# Designing a helical minibinder against a cro/C1-type protein

How can a small protein cover oily side chains that lie among positive charges? Nonpolar groups gain from leaving water, whereas charged groups need water or a polar partner. This site presents both, with leucine, methionine and phenylalanine set among arginines and lysines, mostly on helices.

The target is an HTH cro/C1-type domain-containing protein from Mesoterricola silvestris.

Target sequence: MAVRILGGTPMNDQDAPFFQALGSRIASARKALNRTQQELADQLGVAQQTYAKWEMGRARIQVDMLPRLAQGLQVSMDELVGVKTGPQPKRGPANNFEKRIERMRKLPRTKQQLILDMLDAFLAKASH

Starting binder: SRKERLMAELKQMFADLLDKHVEKVMEAIRENGGVTPKEMMNHTLAFLDDLLDAAEEINRKENQ

A model of the two together, with the target as the first chain:
């Protein structure tokens, strides 16, 4: 089944590689802190069910939530989205994704969500 | 409405950008036999930059 690029929901369980990879990193970072999903959900002001869907890659995460997740999980934004992997020495031009997140946050939410949907579509097509 | 027309324009710009950047990845695969994870991330960030440029332009038009 093909996921529509615009105007559609990404609730196809087989598609959404950006959100699935993100959810996996969220789960791993939470487990590394020995925190429960309920504890993170409470800290972030969301229902535990919503948080659990984020970890499974079954729900979209709002752009405004991403910095708060990174802070609560004690990882950098770049680590959370997979730009930075492993221990890296690092002063210099890190935070590449973080700067893009700041640009996204200035847009209306509908455009933010369209951009995230396009990232999913790109990864689905380009990783094929 | 004007807002609806500009949103449709943005969606068309996004579709064109998607095709462009997917083709860049496929060309790299054909020419180089593959794309490393770092190269894929660079393609993803370049795509994101174009999406942001387009969305910011449409947002400016909406606010005029």
């Amino acid at each position: 089944m093909a996921v529509r690029i615009l105007g559609g929901t990404p609730m196809n369980d087989q598609d959404a590689p950006f959100f699935q990879a993100l959810g996996s990193r969220i789960a791993s970072a939470r487990k590394a802190l020995n925190r429960t999903q309920q504890e993170l959900a409470d800290q972030l002001g969301v229902a535990q069910q919503t948080y659990a869907k984020w970890e499974m890659g079954r729900a979209r995460i709002q752009v405004d939530m991403l910095p708060r997740l990174a802070q609560g999980l004690q990882v950098s934004m770049d680590e959370l989205v997979g730009v930075k992997t492993g221990p890296q020495p690092k002063r210099g031009p890190a935070n590449n994704f973080e700067k893009r997140i700041e640009r996204m946050r200035k847009l209306p939410r509908t455009k933010q969500q369209l951009i995230l949907d396009m990232l999913d579509a790109f990864l689905a097509k380009a990783s094929h | 409405s004007r807002k609806e027309r500009l949103m449709a324009e943005l969606k068309q710009m996004f579709a064109d950008l998607l095709d462009k950047h997917v083709e860049k990845v496929m060309e790299a695969i054909r020419e180089n036999g593959g794309v490393t994870p770092k190269e894929m991330m660079n393609h993803t960030l370049a795509f994101l930059d174009d999406l942001l440029d387009a969305a910011e332009e449409i947002n400016r038009k909406e606010n005029q």

The binder has 64 residues and meets the target with two helices. All structures and outcomes here come from computational prediction, not from measurement. Each trial makes replacements in the binder and is compared with the working design, the best so far.

## Trial 1: leucine 18 to valine

This replacement is predicted to be neutral. Leu18, on the first helix, rests against the target's Met118, Ala121, Phe122 and Lys125. The shorter valine only grazes Met118 and Lys125, so full coverage here seems dispensable. The starting binder remains the working design.

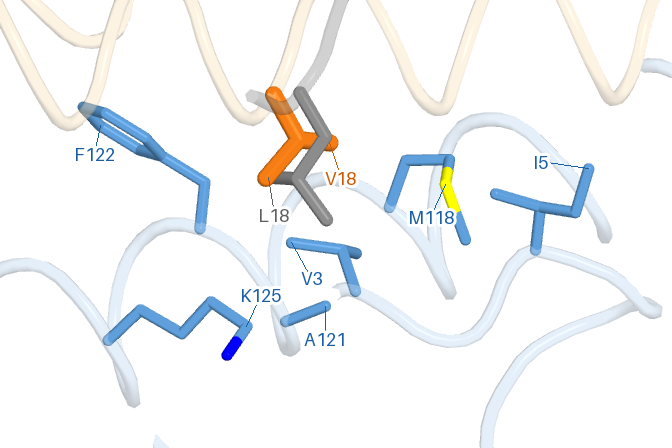
Leucine 18 to valine near target Met118, Ala121, Phe122 and Lys125, with the old side chain gray, the new one orange and target residues blue. Throughout, dashed lines are the polar contacts of just the one model drawn; the text follows the consensus of the predictions, so the two can differ.

## Trial 2: phenylalanine 14 to leucine, alanine 55 to glycine

The pair is expected to leave affinity about the same. On the first helix, Leu14 keeps the ring's contacts with target Leu114 and Met118 but loses Ile115. On the second, Gly55 merely brushes target Leu107, which alanine packs against, and Lys111. New packing by binder Leu10 and Leu45 may compensate. Neither replacement is kept.

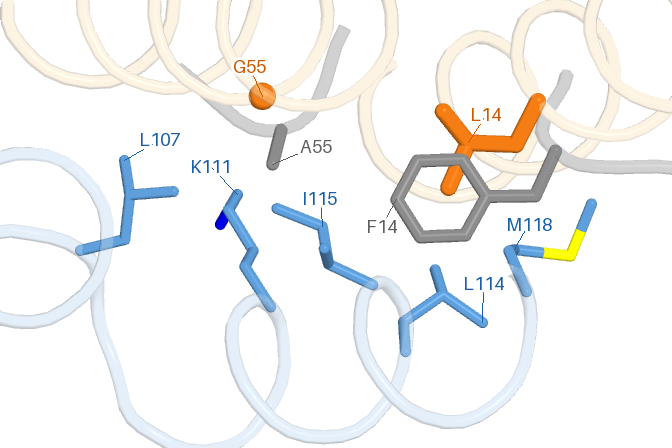
Phenylalanine 14 to leucine and alanine 55 to glycine, with target Leu107, Lys111, Leu114, Ile115 and Met118.

## Trial 3: asparagine 59 to glutamate

The prediction shows no real change. Asn59, late in the second helix, lies against the target's loop residues Leu107 and Pro108. Glutamate gives up Leu107 and forms a salt bridge with target Lys111. Such a pair may barely repay the cost of shedding water, and Asn59 stays.

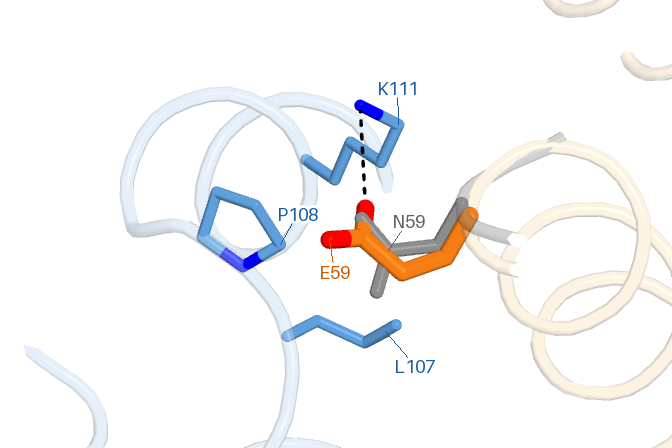
Asparagine 59 to glutamate, with target Leu107, Pro108 and Lys111.

## Trial 4: leucine 52 to aspartate

This replacement is expected to reduce affinity greatly. Leu52, on the second helix, packs against target Arg100, Arg103 and Met104. With aspartate, the model cannot place the binder reliably. Arginines might seem to invite an acid, but leucine probably serves to cover their hydrocarbon stems and the methionine. It stays.

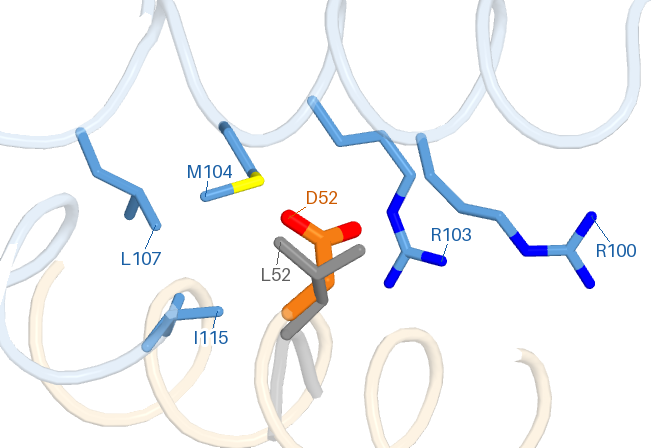
Leucine 52 to aspartate, laid onto the earlier pose, with target Arg100, Arg103, Met104, Leu107 and Ile115.

## Trial 5: leucine 51 to aspartate

The variant comes out far behind in the prediction. Neighbouring Leu51 sits against target Ile115 and Met118, and aspartate again leaves the binding arrangement uncertain. Neither target side chain can balance a charge, so burying a carboxylate here is likely costly. Leucine is retained.

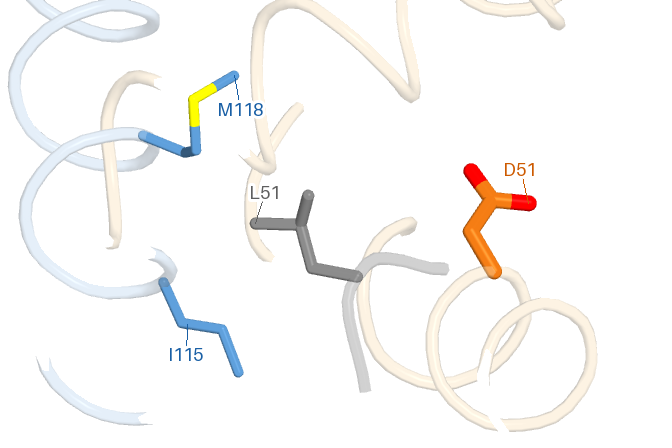
Leucine 51 to aspartate, laid onto the earlier pose, with target Ile115 and Met118.

## Trial 6: methionine 26 to asparagine

The predicted effect is neutral. Met26, late in the first helix, touches target Ala126, whereas asparagine finds no lasting partner. This peripheral contact appears to contribute little, and the working design is unchanged.

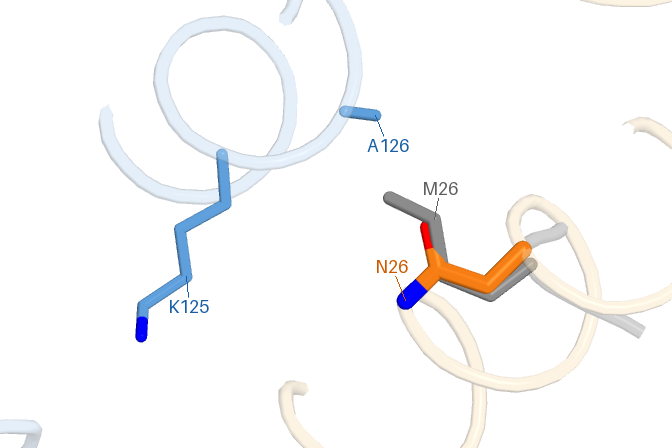
Methionine 26 to asparagine, with target Lys125 and Ala126.

## Trial 7: phenylalanine 14 to tryptophan, leucine 18 to serine

Together these come out level in the prediction. Trp14 covers target Leu114, Ile115 and Met118, as phenylalanine does, while Ser18 only skims Met118 and Lys125. Binder Met7, Leu51 and Asn59 also lose some packing. This face of the first helix seems tolerant of size changes, although opposing effects could cancel. The pair is set aside.

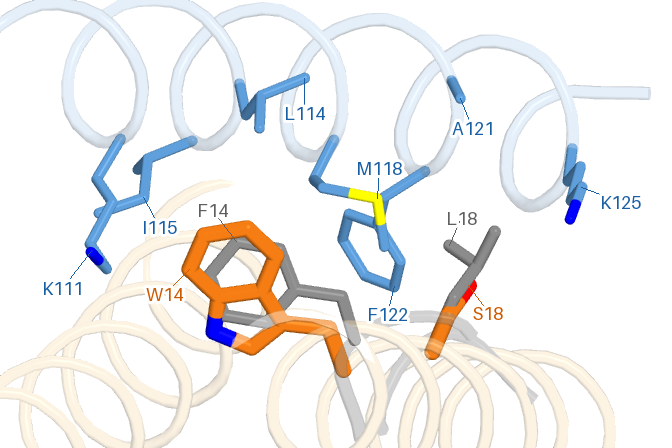
Phenylalanine 14 to tryptophan and leucine 18 to serine, with target Leu114, Ile115, Met118 and Phe122.

## Trial 8: methionine 26 to lysine, asparagine 59 to glutamate

Expected affinity scarcely moves. Lys26 trades packing on target Ala126 for glancing contact with Lys125 and His128. Glu59 again exchanges target Leu107 for a salt bridge to Lys111. Both positions apparently accept a charge without benefiting, and neither replacement is adopted.

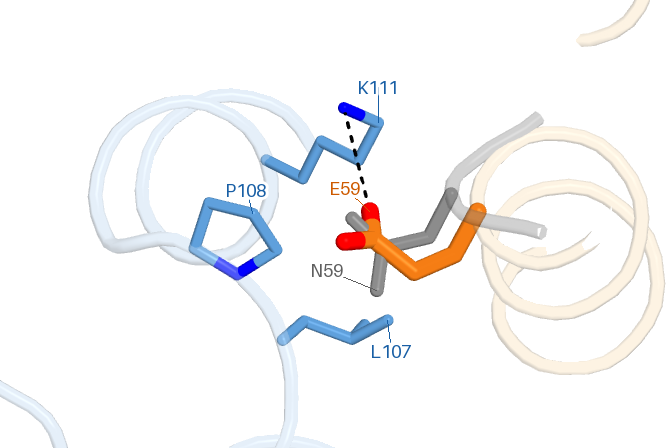
Asparagine 59 to glutamate, with target Leu107, Pro108 and Lys111.

## Trial 9: methionine 13 to arginine, asparagine 59 to glutamine

This combination is predicted to be neutral. Position 13, on the first helix, has no persistent target contact with either side chain. Gln59 preserves packing on target Leu107 and Pro108 and adds a hydrogen bond to Lys111. As with glutamate, reaching that lysine brings no evident advantage, so the working design stands.

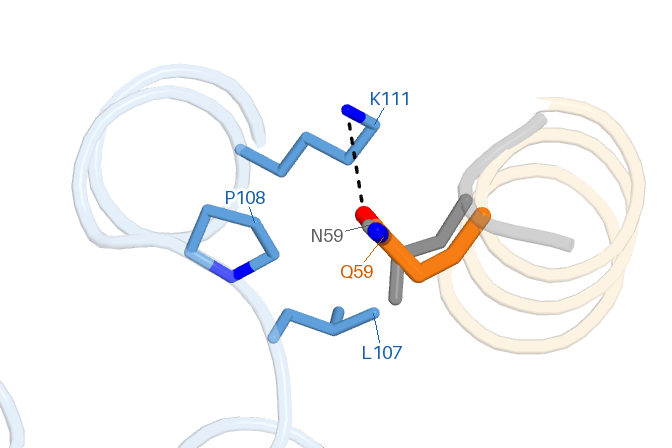
Asparagine 59 to glutamine, with target Leu107, Pro108 and Lys111.

## Trial 10: phenylalanine 47 to tyrosine

The replacement is expected to enhance affinity. Phe47, on the second helix, packs against target Met118, Leu119 and Phe122. Tyrosine keeps Met118 and Phe122 but loses Leu119. Elsewhere, binder Met40 gains target Leu123, and binder Asp49 loses its salt bridge to Arg103. These mixed shifts do not clearly explain the gain. Tyr47 enters the working design.

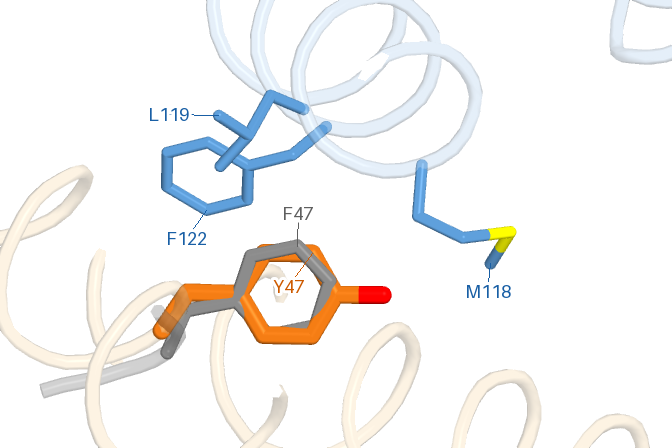
Phenylalanine 47 to tyrosine, with target Met118, Leu119 and Phe122.

## Trial 11: phenylalanine 14 to tyrosine, tyrosine 47 to lysine

The pair is predicted to be deleterious. Tyr14 retains target Leu114, Ile115 and Met118, and Lys47 still reaches Met118 and Phe122, though binder Thr44 loses Phe122. A charged chain may suit this nonpolar patch less than a ring does, but the two replacements cannot be separated. Both are discarded.

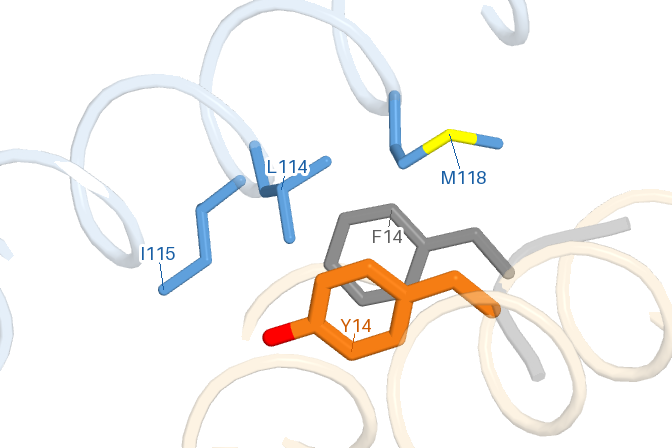
Phenylalanine 14 to tyrosine, with target Leu114, Ile115 and Met118.

## Trial 12: methionine 40 to leucine

No clear change in affinity is expected. Met40, early in the second helix, contacts target Leu123 and Ala126. Leucine keeps Ala126 and exchanges Leu123 for the target's Phe18, Phe122 and Ser127. Touching more residues need not mean a better fit, and methionine stays.

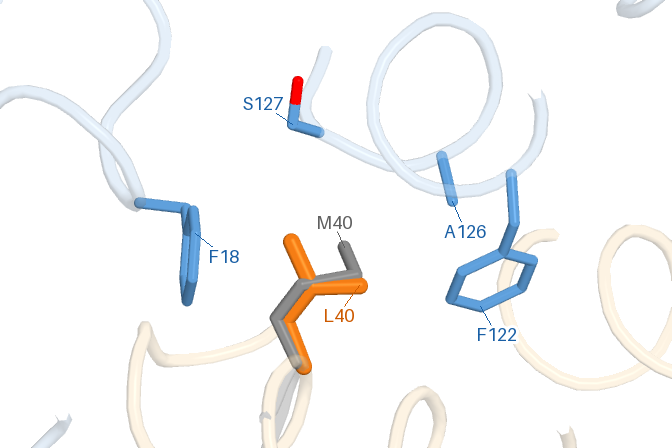
Methionine 40 to leucine, with the old binder laid onto the new pose beside target Phe18, Phe122, Ala126 and Ser127.

## Trial 13: valine 25 to tryptophan

The variant finishes even in the prediction. Like Val25 on the first helix, tryptophan packs against target Phe122 and Ala126, and it adds a hydrogen bond to the Ala126 backbone. Binder Thr44 meanwhile loses Phe122, perhaps offsetting that bond. Valine remains.

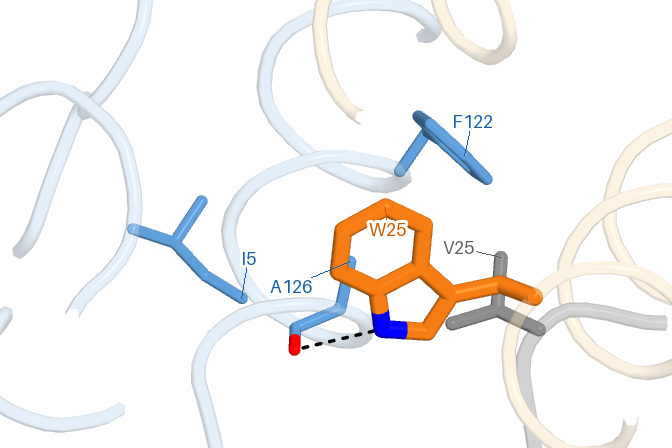
Valine 25 to tryptophan, with target Ile5, Phe122 and Ala126.

## Trial 14: threonine 44 to valine, tyrosine 47 to phenylalanine

This pair comes out ahead in the prediction. Thr44, on the second helix, touches target Phe122, whereas valine also reaches Leu123. Phe47 recovers target Leu119. Binder Pro37 gains the target's Pro17 and Phe18, while some packing by binder Met40 and Ala55 disappears and Met26 shifts to target His128.

Both replacements are carried forward. Restoring Phe47 leaves Val44 as the only difference from the start, which isolates its benefit against that sequence. Valine resembles threonine with a methyl in place of the hydroxyl, so it plausibly suits these oily neighbours better.

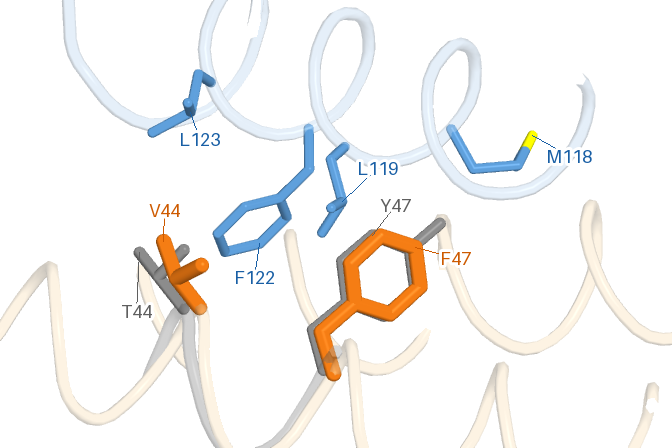
Threonine 44 to valine and tyrosine 47 to phenylalanine, with target Met118, Leu119, Phe122 and Leu123.

## Trial 15: histidine 21 to isoleucine, isoleucine 58 to tryptophan

These replacements are expected to reduce affinity. On the first helix, Ile21 meets target Phe122 as histidine does. On the second, Trp58 grazes target Lys111 as isoleucine does. Binder Val25, Met26 and Pro37 lose packing while Lys11 and Ala55 gain some, suggesting a shifted fit that cannot be assigned to either replacement. Neither is kept.

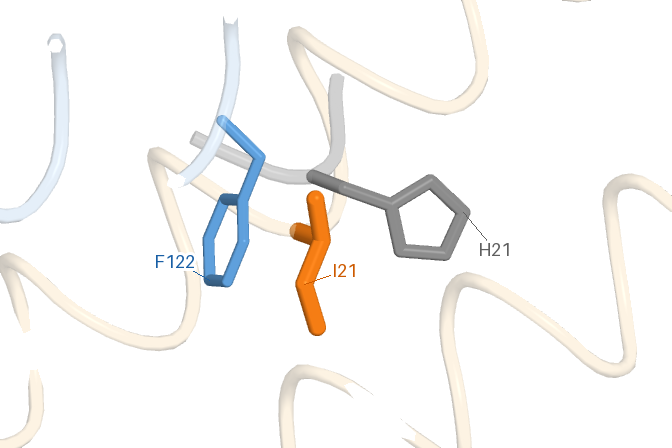
Histidine 21 to isoleucine, with target Phe122.

## Trial 16: valine 22 to isoleucine, methionine 41 to glutamate

The combination falls behind in the prediction. Ile22, on the first helix, adds target Ala126 to valine's contacts with Phe122 and Lys125. Met41, on the second, nestles among the target's Phe18, Val81, Val83 and Phe97. Glutamate loses Phe18 and Val81 while forming a salt bridge to Lys84, and binder Pro37 loses packing too. Charge in this oily cluster is a plausible cause, though it is not tested alone. The working design stands.

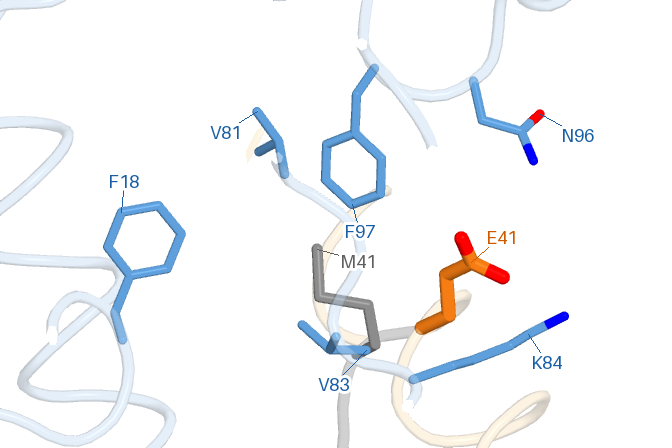
Methionine 41 to glutamate, with target Phe18, Val81, Val83, Lys84, Asn96 and Phe97.

## Trial 17: alanine 15 to glutamine

This replacement is predicted to be deleterious. Both side chains make only faint contact with target Met118 from the first helix. Binder Met26 loses target His128, and binder Asp49 regains its salt bridge to Arg103. The contacts offer no clear explanation, and alanine stays.

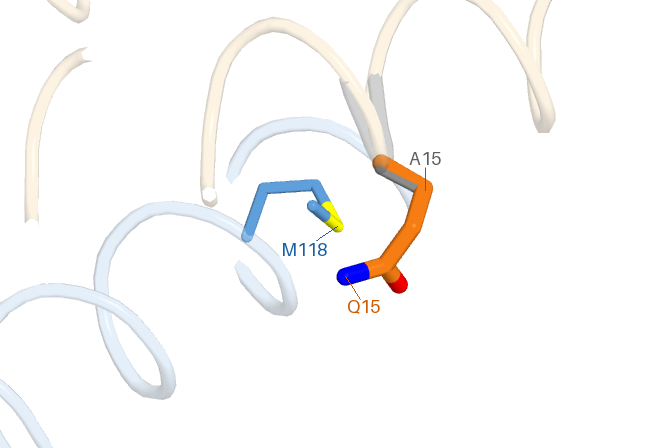
Alanine 15 to glutamine, with target Met118.

## The resulting design

The best design is that of trial 14, differing from the start only by threonine 44 to valine. It comes out far ahead of the start in the prediction, with a confidently modelled interface.

Final binder: SRKERLMAELKQMFADLLDKHVEKVMEAIRENGGVTPKEMMNHVLAFLDDLLDAAEEINRKENQ

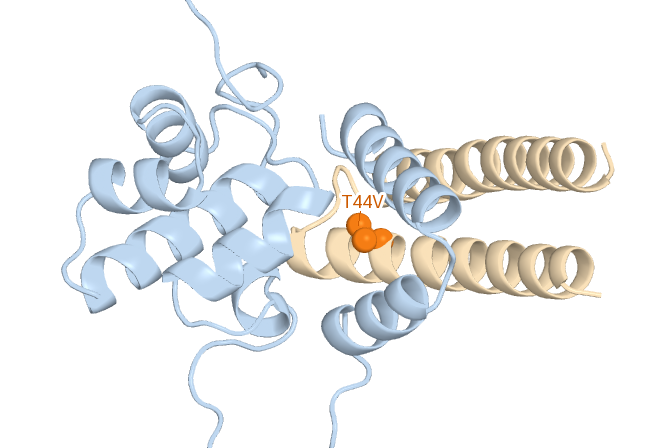
The final complex, with the target pale blue, the binder pale orange and the changed side chain, Val44, as orange spheres.

## What this target wants from a binder

The predictions favor a continuous nonpolar face on the binder's second helix. Val44 fits against target Phe122 and Leu123, Leu51 against Ile115, Met118 and Leu119, and Leu52 against Arg100, Arg103 and Met104. Position 47 does well with an aromatic ring, although tyrosine is untested alongside Val44. Binder Met41, Leu45 and Leu48 extend this face to target Phe97. Binder Asp49, Asp53, Glu56 and Glu62 border it with salt bridges, whose individual value is also untested.

The first helix helps cover target Met118 and Phe122, and accepts several side chains at positions 14, 18, 25 and 26. Extra polar bonds from positions 25 and 59 bring no predicted gain.

Above all, the predictions favor keeping aspartate out of positions 51 and 52. They also favor alanine over glutamine at 15 and, less certainly, avoiding charge at 41 and 47.